# Varying a minibinder against a DjlA N-terminal domain protein

The target is a co-chaperone DjlA N-terminal domain-containing protein from Fulvivirga, possibly a single domain of it. Its site is mostly helical, mixing lysines and arginines with tyrosines, aliphatic side chains and a few amides and acids.

Target sequence: MGLLDIFSSGSEERKSHIKNLISVAMADGHLAEEEWALLTRVAQRLRMSSEEIQNIKNNPADIQFVVPKKYKEKIQQVNDLVALMMVDGDIDQSELELCKKIALKLDLLPRVVNDLVNKAYYRFNDN

Starting 71-residue binder: EEFKRRVRRRAEAMTLAQLKQAKSDILDRLDRWIYGEELADAPDGAQDARFDELMAEMDIIVDVYNKKAAQ

The predicted pose of the binder on its target:
Amino acid sequence: MGLLDIFSSGSEERKSHIKNLISVAMADGHLAEEEWALLTRVAQRLRMSSEEIQNIKNNPADIQFVVPKKYKEKIQQVNDLVALMMVDGDIDQSELELCKKIALKLDLLPRVVNDLVNKAYYRFNDN
Amino acid sequence: EEFKRRVRRRAEAMTLAQLKQAKSDILDRLDRWIYGEELADAPDGAQDARFDELMAEMDIIVDVYNKKAAQ
């Protein structure tokens, strides 16, 4: 991650993104080890500690939904959500619908989720 | 539109192995756009258009690959 990413993210924006990631990961009722590992990697990129992640997980009502200003930041958030959903190579329909709902709240067209799913799928099916 | 036609002409001249490599290269460029440093001298609209262009290029490469592989 470059220095420009630091200047494009605020504290409340980062918390909002982590809350959304936790919501996608827990759509089936538990947080798998692979999902936790990816969430931790995203948190490191965002300069957030594991303690901060646990606090958000335990107290989600304290976290407001924040829409970033830049298109790139919106794409970054949705790409992270899609990567988390697809961490084991399968797509869960409840997680997909939640990703699409979050993308709409970020002012992105639903097709963007489909595009990012295709991007991840092309990587998985690289023969 | 001229961009898409140019990309398709180039892709149609490629072998299956070259198309597979081109797909991998585009996926790497997409990741660099998404998570990497923005170019300091690029206008904001040009950076947004870059993502759309990379996605369109990937779709064309995959389409050409699938058509050639089916022959």

All structures here are computed, so every effect on binding is a prediction rather than a measurement. Each mutant is made from, and compared with, the best design so far, called the baseline. Residues belong to the binder unless assigned to the target.

## 1. I34->L

I34->L would probably compromise binding. In helix 2, I34 packs against target I75, Q76, N79 and K119. Leucine keeps the first three but loses the lysine, suggesting that branching matters even between side chains of equal size. The starting design remains the baseline.

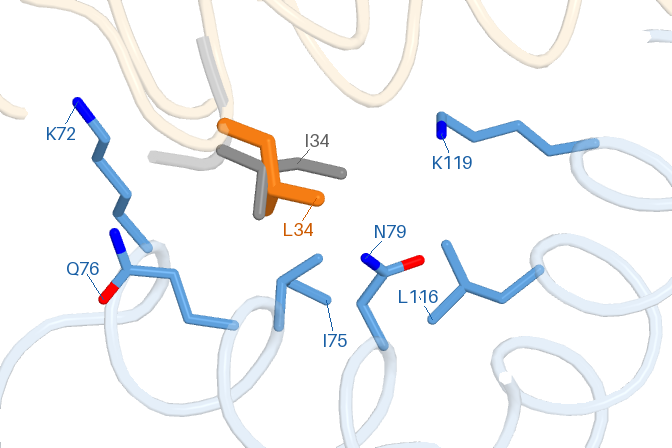
I34->L near target I75, Q76, N79 and K119, with the old side chain gray, the new one orange and target residues blue. These views use one predicted model apiece and draw its polar contacts as dashes; a bond that most other predictions lack is treated as absent in the text.

## 2. G36->L and D48->S

G36->L with D48->S makes for a far worse predicted binder. Loop residue G36 has a backbone hydrogen bond to target K72, and D48 in helix 3 touches target Y71. The mutant cannot be placed reliably on the target. The loop may need glycine's flexibility, but either mutation could be responsible.

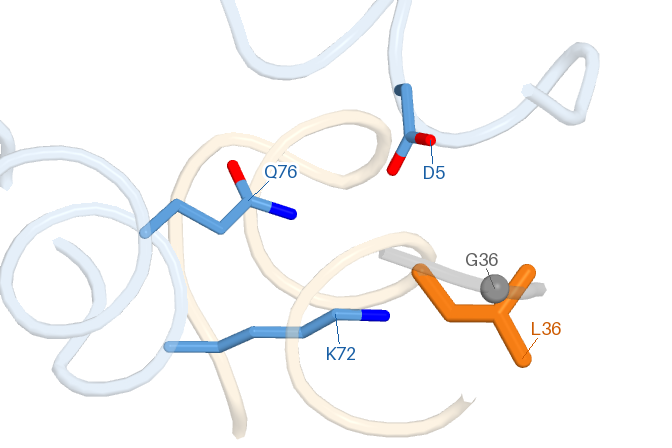
G36->L, overlaid on the baseline pose beside target K72 and Q76.

## 3. M58->L

Should M58->L be made, recognition of the target is expected to improve. In helix 3, methionine lies against target K119 and Y122, whereas leucine meets only the tyrosine in this model. The contacts do not explain the gain. This mutant becomes the baseline.

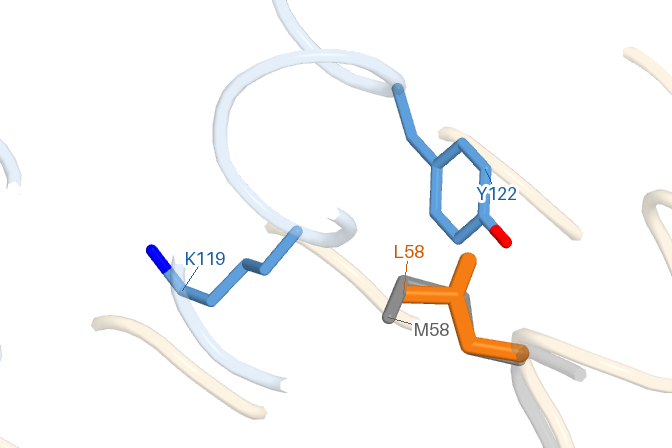
M58->L beside target K119 and Y122.

## 4. D48->R and D59->M

D48->R with D59->M leaves the binder's predicted hold much tighter. Both sit in helix 3. Arginine retains the packing against target Y71, while methionine gives up a hydrogen bond to target Y122 and finds no steady partner. Elsewhere, E38 gains a backbone hydrogen bond to target K72, and D44 now rests on target Y71 and bonds to its backbone.

The loop and the start of helix 3 may therefore seat better, though neither mutation can be credited alone. Both are carried forward.

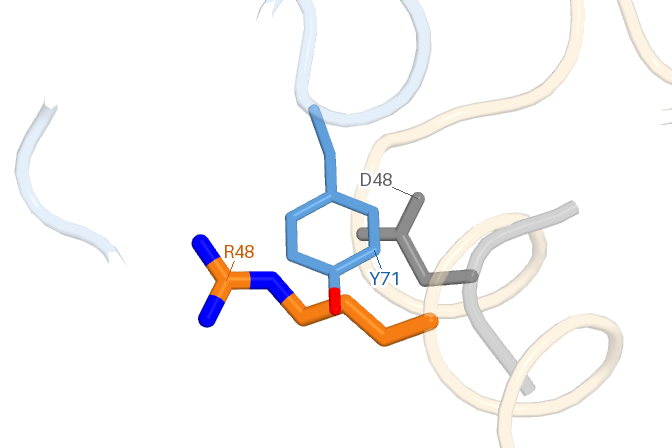
D48->R beside target Y71.

## 5. I34->T and Y35->E

If I34->T and Y35->E were made, binding would probably suffer severely. In the baseline, I34 packs around target I75, while Y35, ending helix 2, leans on target R45 and hydrogen-bonds to target N79 and D80. The mutant yields no dependable complex. Plausibly, threonine offers too little nonpolar surface and glutamate repels target D80.

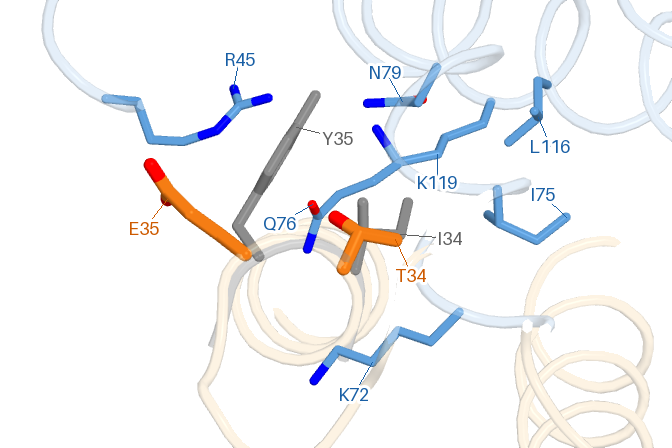
I34->T and Y35->E, overlaid on the baseline pose near target R45, I75, Q76 and N79.

## 6. Y35->V and L58->F

Y35->V with L58->F gives a much poorer binder in the prediction, with no clear binding position. Valine cannot reproduce the tyrosine's hydrogen bonds to target N79 and D80. Phenylalanine may also crowd target K119 and Y122, both of which L58 touches in the current baseline.

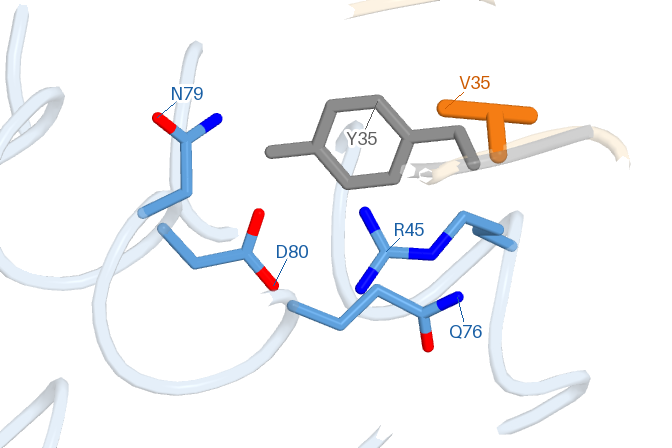
Y35->V, overlaid on the baseline pose near target R45, N79 and D80.

## 7. L30->I and L58->M

With L30->I and L58->M, recognition is predicted to improve. Position 30 in helix 2 still meets target K119, and position 58 still meets target K119 and Y122. Nearby packing adjusts: L27 gains target Y122 and F51 gains target V112, while W33 loses target Y71 and I75, and K23 loses a hydrogen bond to the backbone of target N125.

Leucine is preferred at position 58 in mutant 3, but the background now differs, so the two contributions remain unresolved. Both mutations enter the baseline.

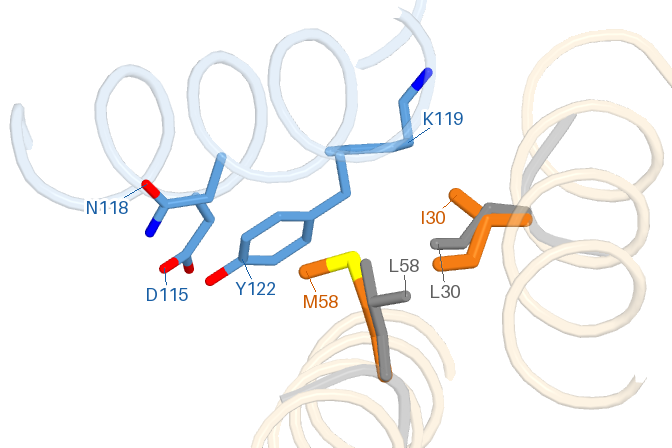
L30->I and L58->M beside target D115, N118, K119 and Y122.

## 8. Q47->L and F51->V

Q47->L with F51->V greatly loosens the modeled hold. In helix 3, Q47 hydrogen-bonds to the backbone of target Y71 and K72, and F51 nestles among target Y71, I75, V112 and L116. Leucine's side chain cannot form those bonds and valine fills less space, either of which could explain why no convincing complex emerges.

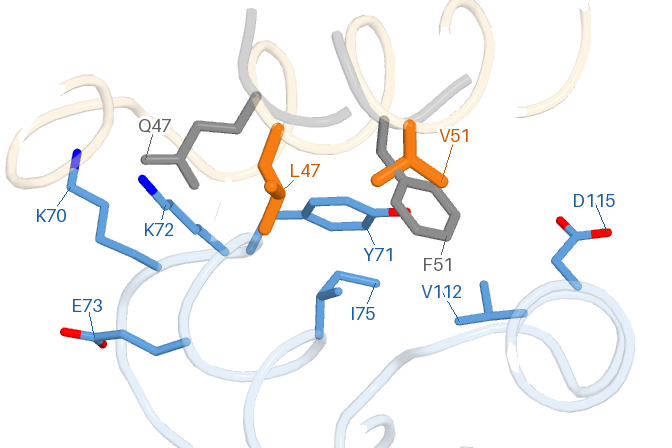
Q47->L and F51->V, overlaid on the baseline pose near target Y71, K72, I75 and V112.

## 9. D41->P and F51->N

D41->P with F51->N would probably impair binding badly, and the mutant's placement is uncertain. Asparagine is a small, polar substitute for a ring facing the target's hydrophobic patch. D41 only grazes target K70, but proline could distort its loop, so the loss cannot be assigned to position 51 alone.

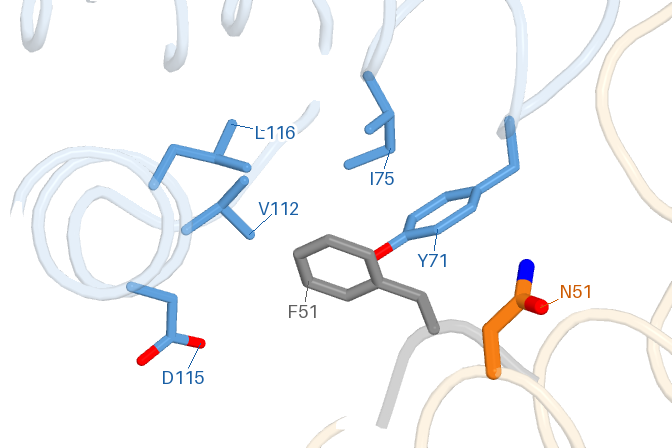
F51->N, overlaid on the baseline pose near target Y71, I75, V112 and L116.

## 10. L27->Q and I34->Q

L27->Q with I34->Q makes for a far weaker computed binder. In helix 2, L27 lies against target K119, Y122 and R123, and I34 against target I75, Q76 and N79. Even lysine and arginine have nonpolar stems, which glutamine probably covers less well than an aliphatic side chain. No reliable model of the complex confirms this.

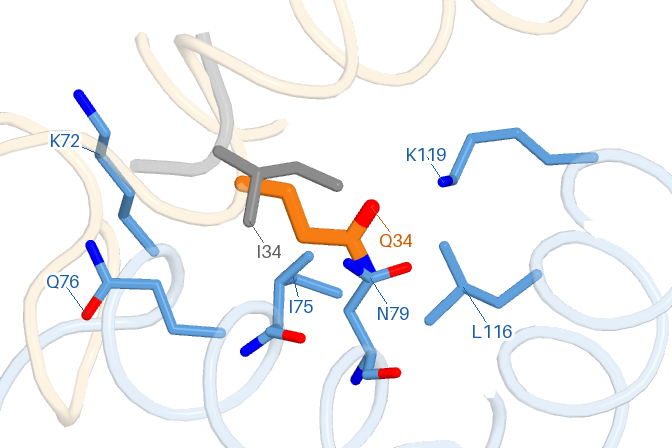
I34->Q, overlaid on the baseline pose near target I75, Q76 and N79.

## 11. L27->K and G36->E

Should L27->K and G36->E be made, recognition is expected to deteriorate sharply. The bound arrangement is unresolved, but lysine would bring positive charge beside target K119 and R123. Replacing G36 may also disturb the turn that bonds to target K72.

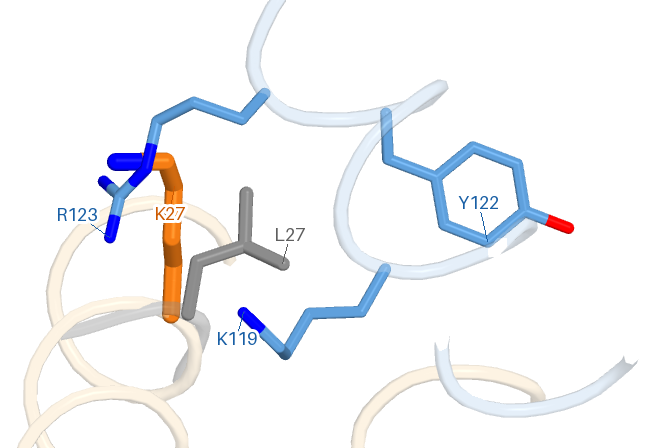
L27->K, overlaid on the baseline pose near target K119, Y122 and R123.

## 12. W33->R and M58->V

W33->R with M58->V leaves the predicted hold far looser, without a trustworthy pose. W33 in helix 2 rests against target K72, which arginine could repel. Valine is shorter than methionine or leucine and less suited to a helix, so it may fail to reach target Y122.

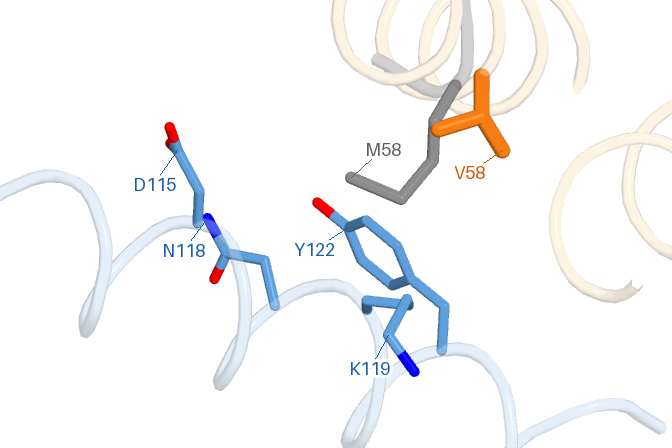
M58->V, overlaid on the baseline pose near target K119 and Y122.

## 13. D31->T and D41->S

If D31->T and D41->S were made, binding would probably be heavily compromised. D31 in helix 2 forms salt bridges with target K119 and R123, which neutral threonine cannot replace. That seems costlier than altering D41's glancing contact with target K70, but the mutations come together and give no credible complex to inspect.

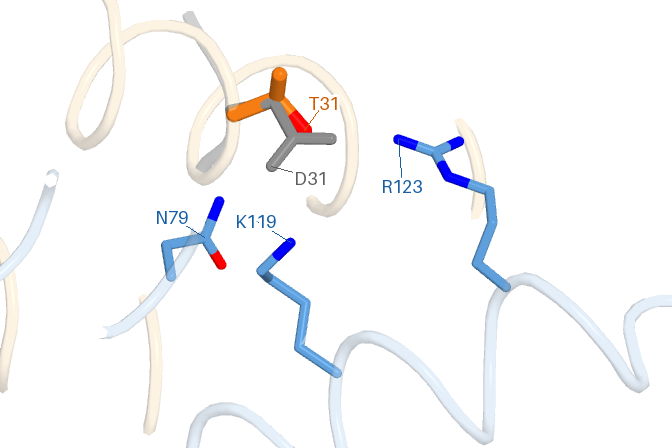
D31->T, overlaid on the baseline pose near target N79, K119 and R123.

## 14. Y35->D

Y35->D alone produces a far worse predicted binder. The packing against target R45 and hydrogen bonds to target N79 and D80 vanish, and aspartate finds no lasting partner. The binder shifts, losing backbone hydrogen bonds from G36 and E38 to target K72 and from A42 to target K70. Tyrosine's ring and hydroxyl appear to anchor this region, consistent with mutants 5 and 6.

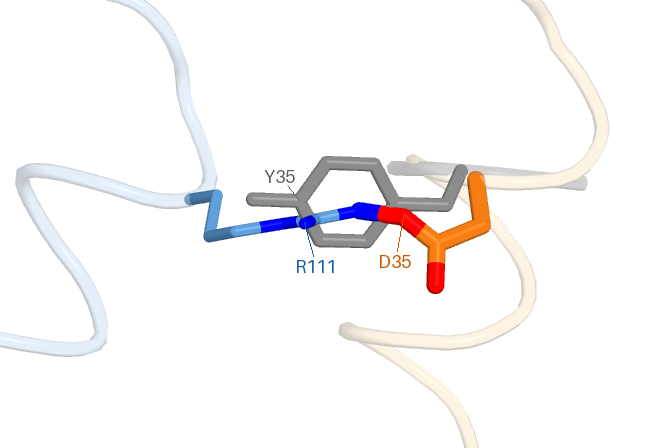
Y35->D near target R111, with the baseline binder overlaid on the mutant's pose.

## 15. E37->L

With E37->L, predicted recognition falls steeply, and the binder has no well-defined position. Loop residue E37 only brushes target K72, so direct contacts do not explain the result. Its negative charge may complement the target's nearby lysines, or the loop may need a polar residue here.

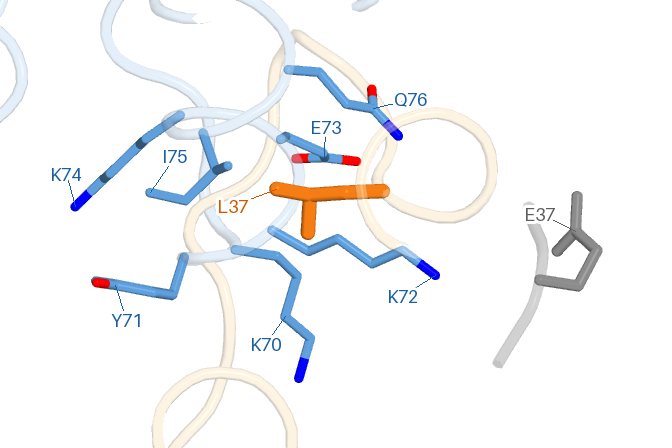
E37->L, overlaid on the baseline pose near target K70, K72 and K74.

## 16. L27->D and R48->P

L27->D with R48->P leaves the computed hold much weaker, with no reliable placement. Despite its complementary charge, aspartate probably cannot replace leucine's packing against target K119, Y122 and R123. Proline may also disrupt helix 3 where R48 meets target Y71. The baseline stands.

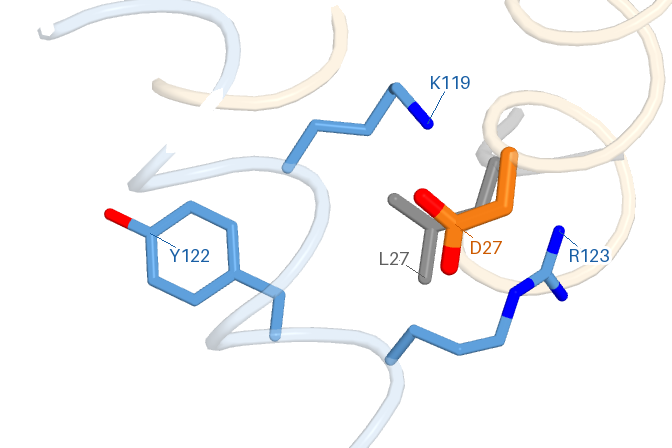
L27->D, overlaid on the baseline pose near target K119, Y122 and R123.

## What this target wants from a binder

The best design is mutant 7, predicted to bind far better than the start. It carries L30->I, D48->R and D59->M, with methionine restored at position 58.

Final sequence: EEFKRRVRRRAEAMTLAQLKQAKSDILDRIDRWIYGEELADAPDGAQRARFDELMAEMMIIVDVYNKKAAQ

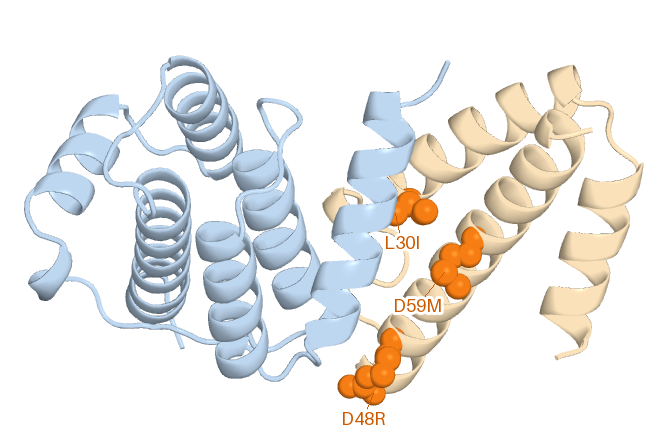
The final complex, with the target pale blue, the binder pale orange and the side chains from L30->I, D48->R and D59->M as orange spheres.

Around target K119, Y122 and R123, the predictions favor nonpolar packing from L27, I30 and M58, flanked by salt bridges from D28 and D31. At the end of helix 2, they favor branched I34 and the ring and hydroxyl of Y35, both supported by single mutations. In helix 3, they favor aromatic F51 on the target's hydrophobic patch, the Q47 amide against the target's backbone, and R48 paired with M59.

The models disfavor leucine at 34 or 37 and aspartate at 35. Paired mutations, which are less conclusive, also argue against polar residues at 27, small ones at 51, losing the charge at 31, replacing W33 or G36, and proline at 41 or 48.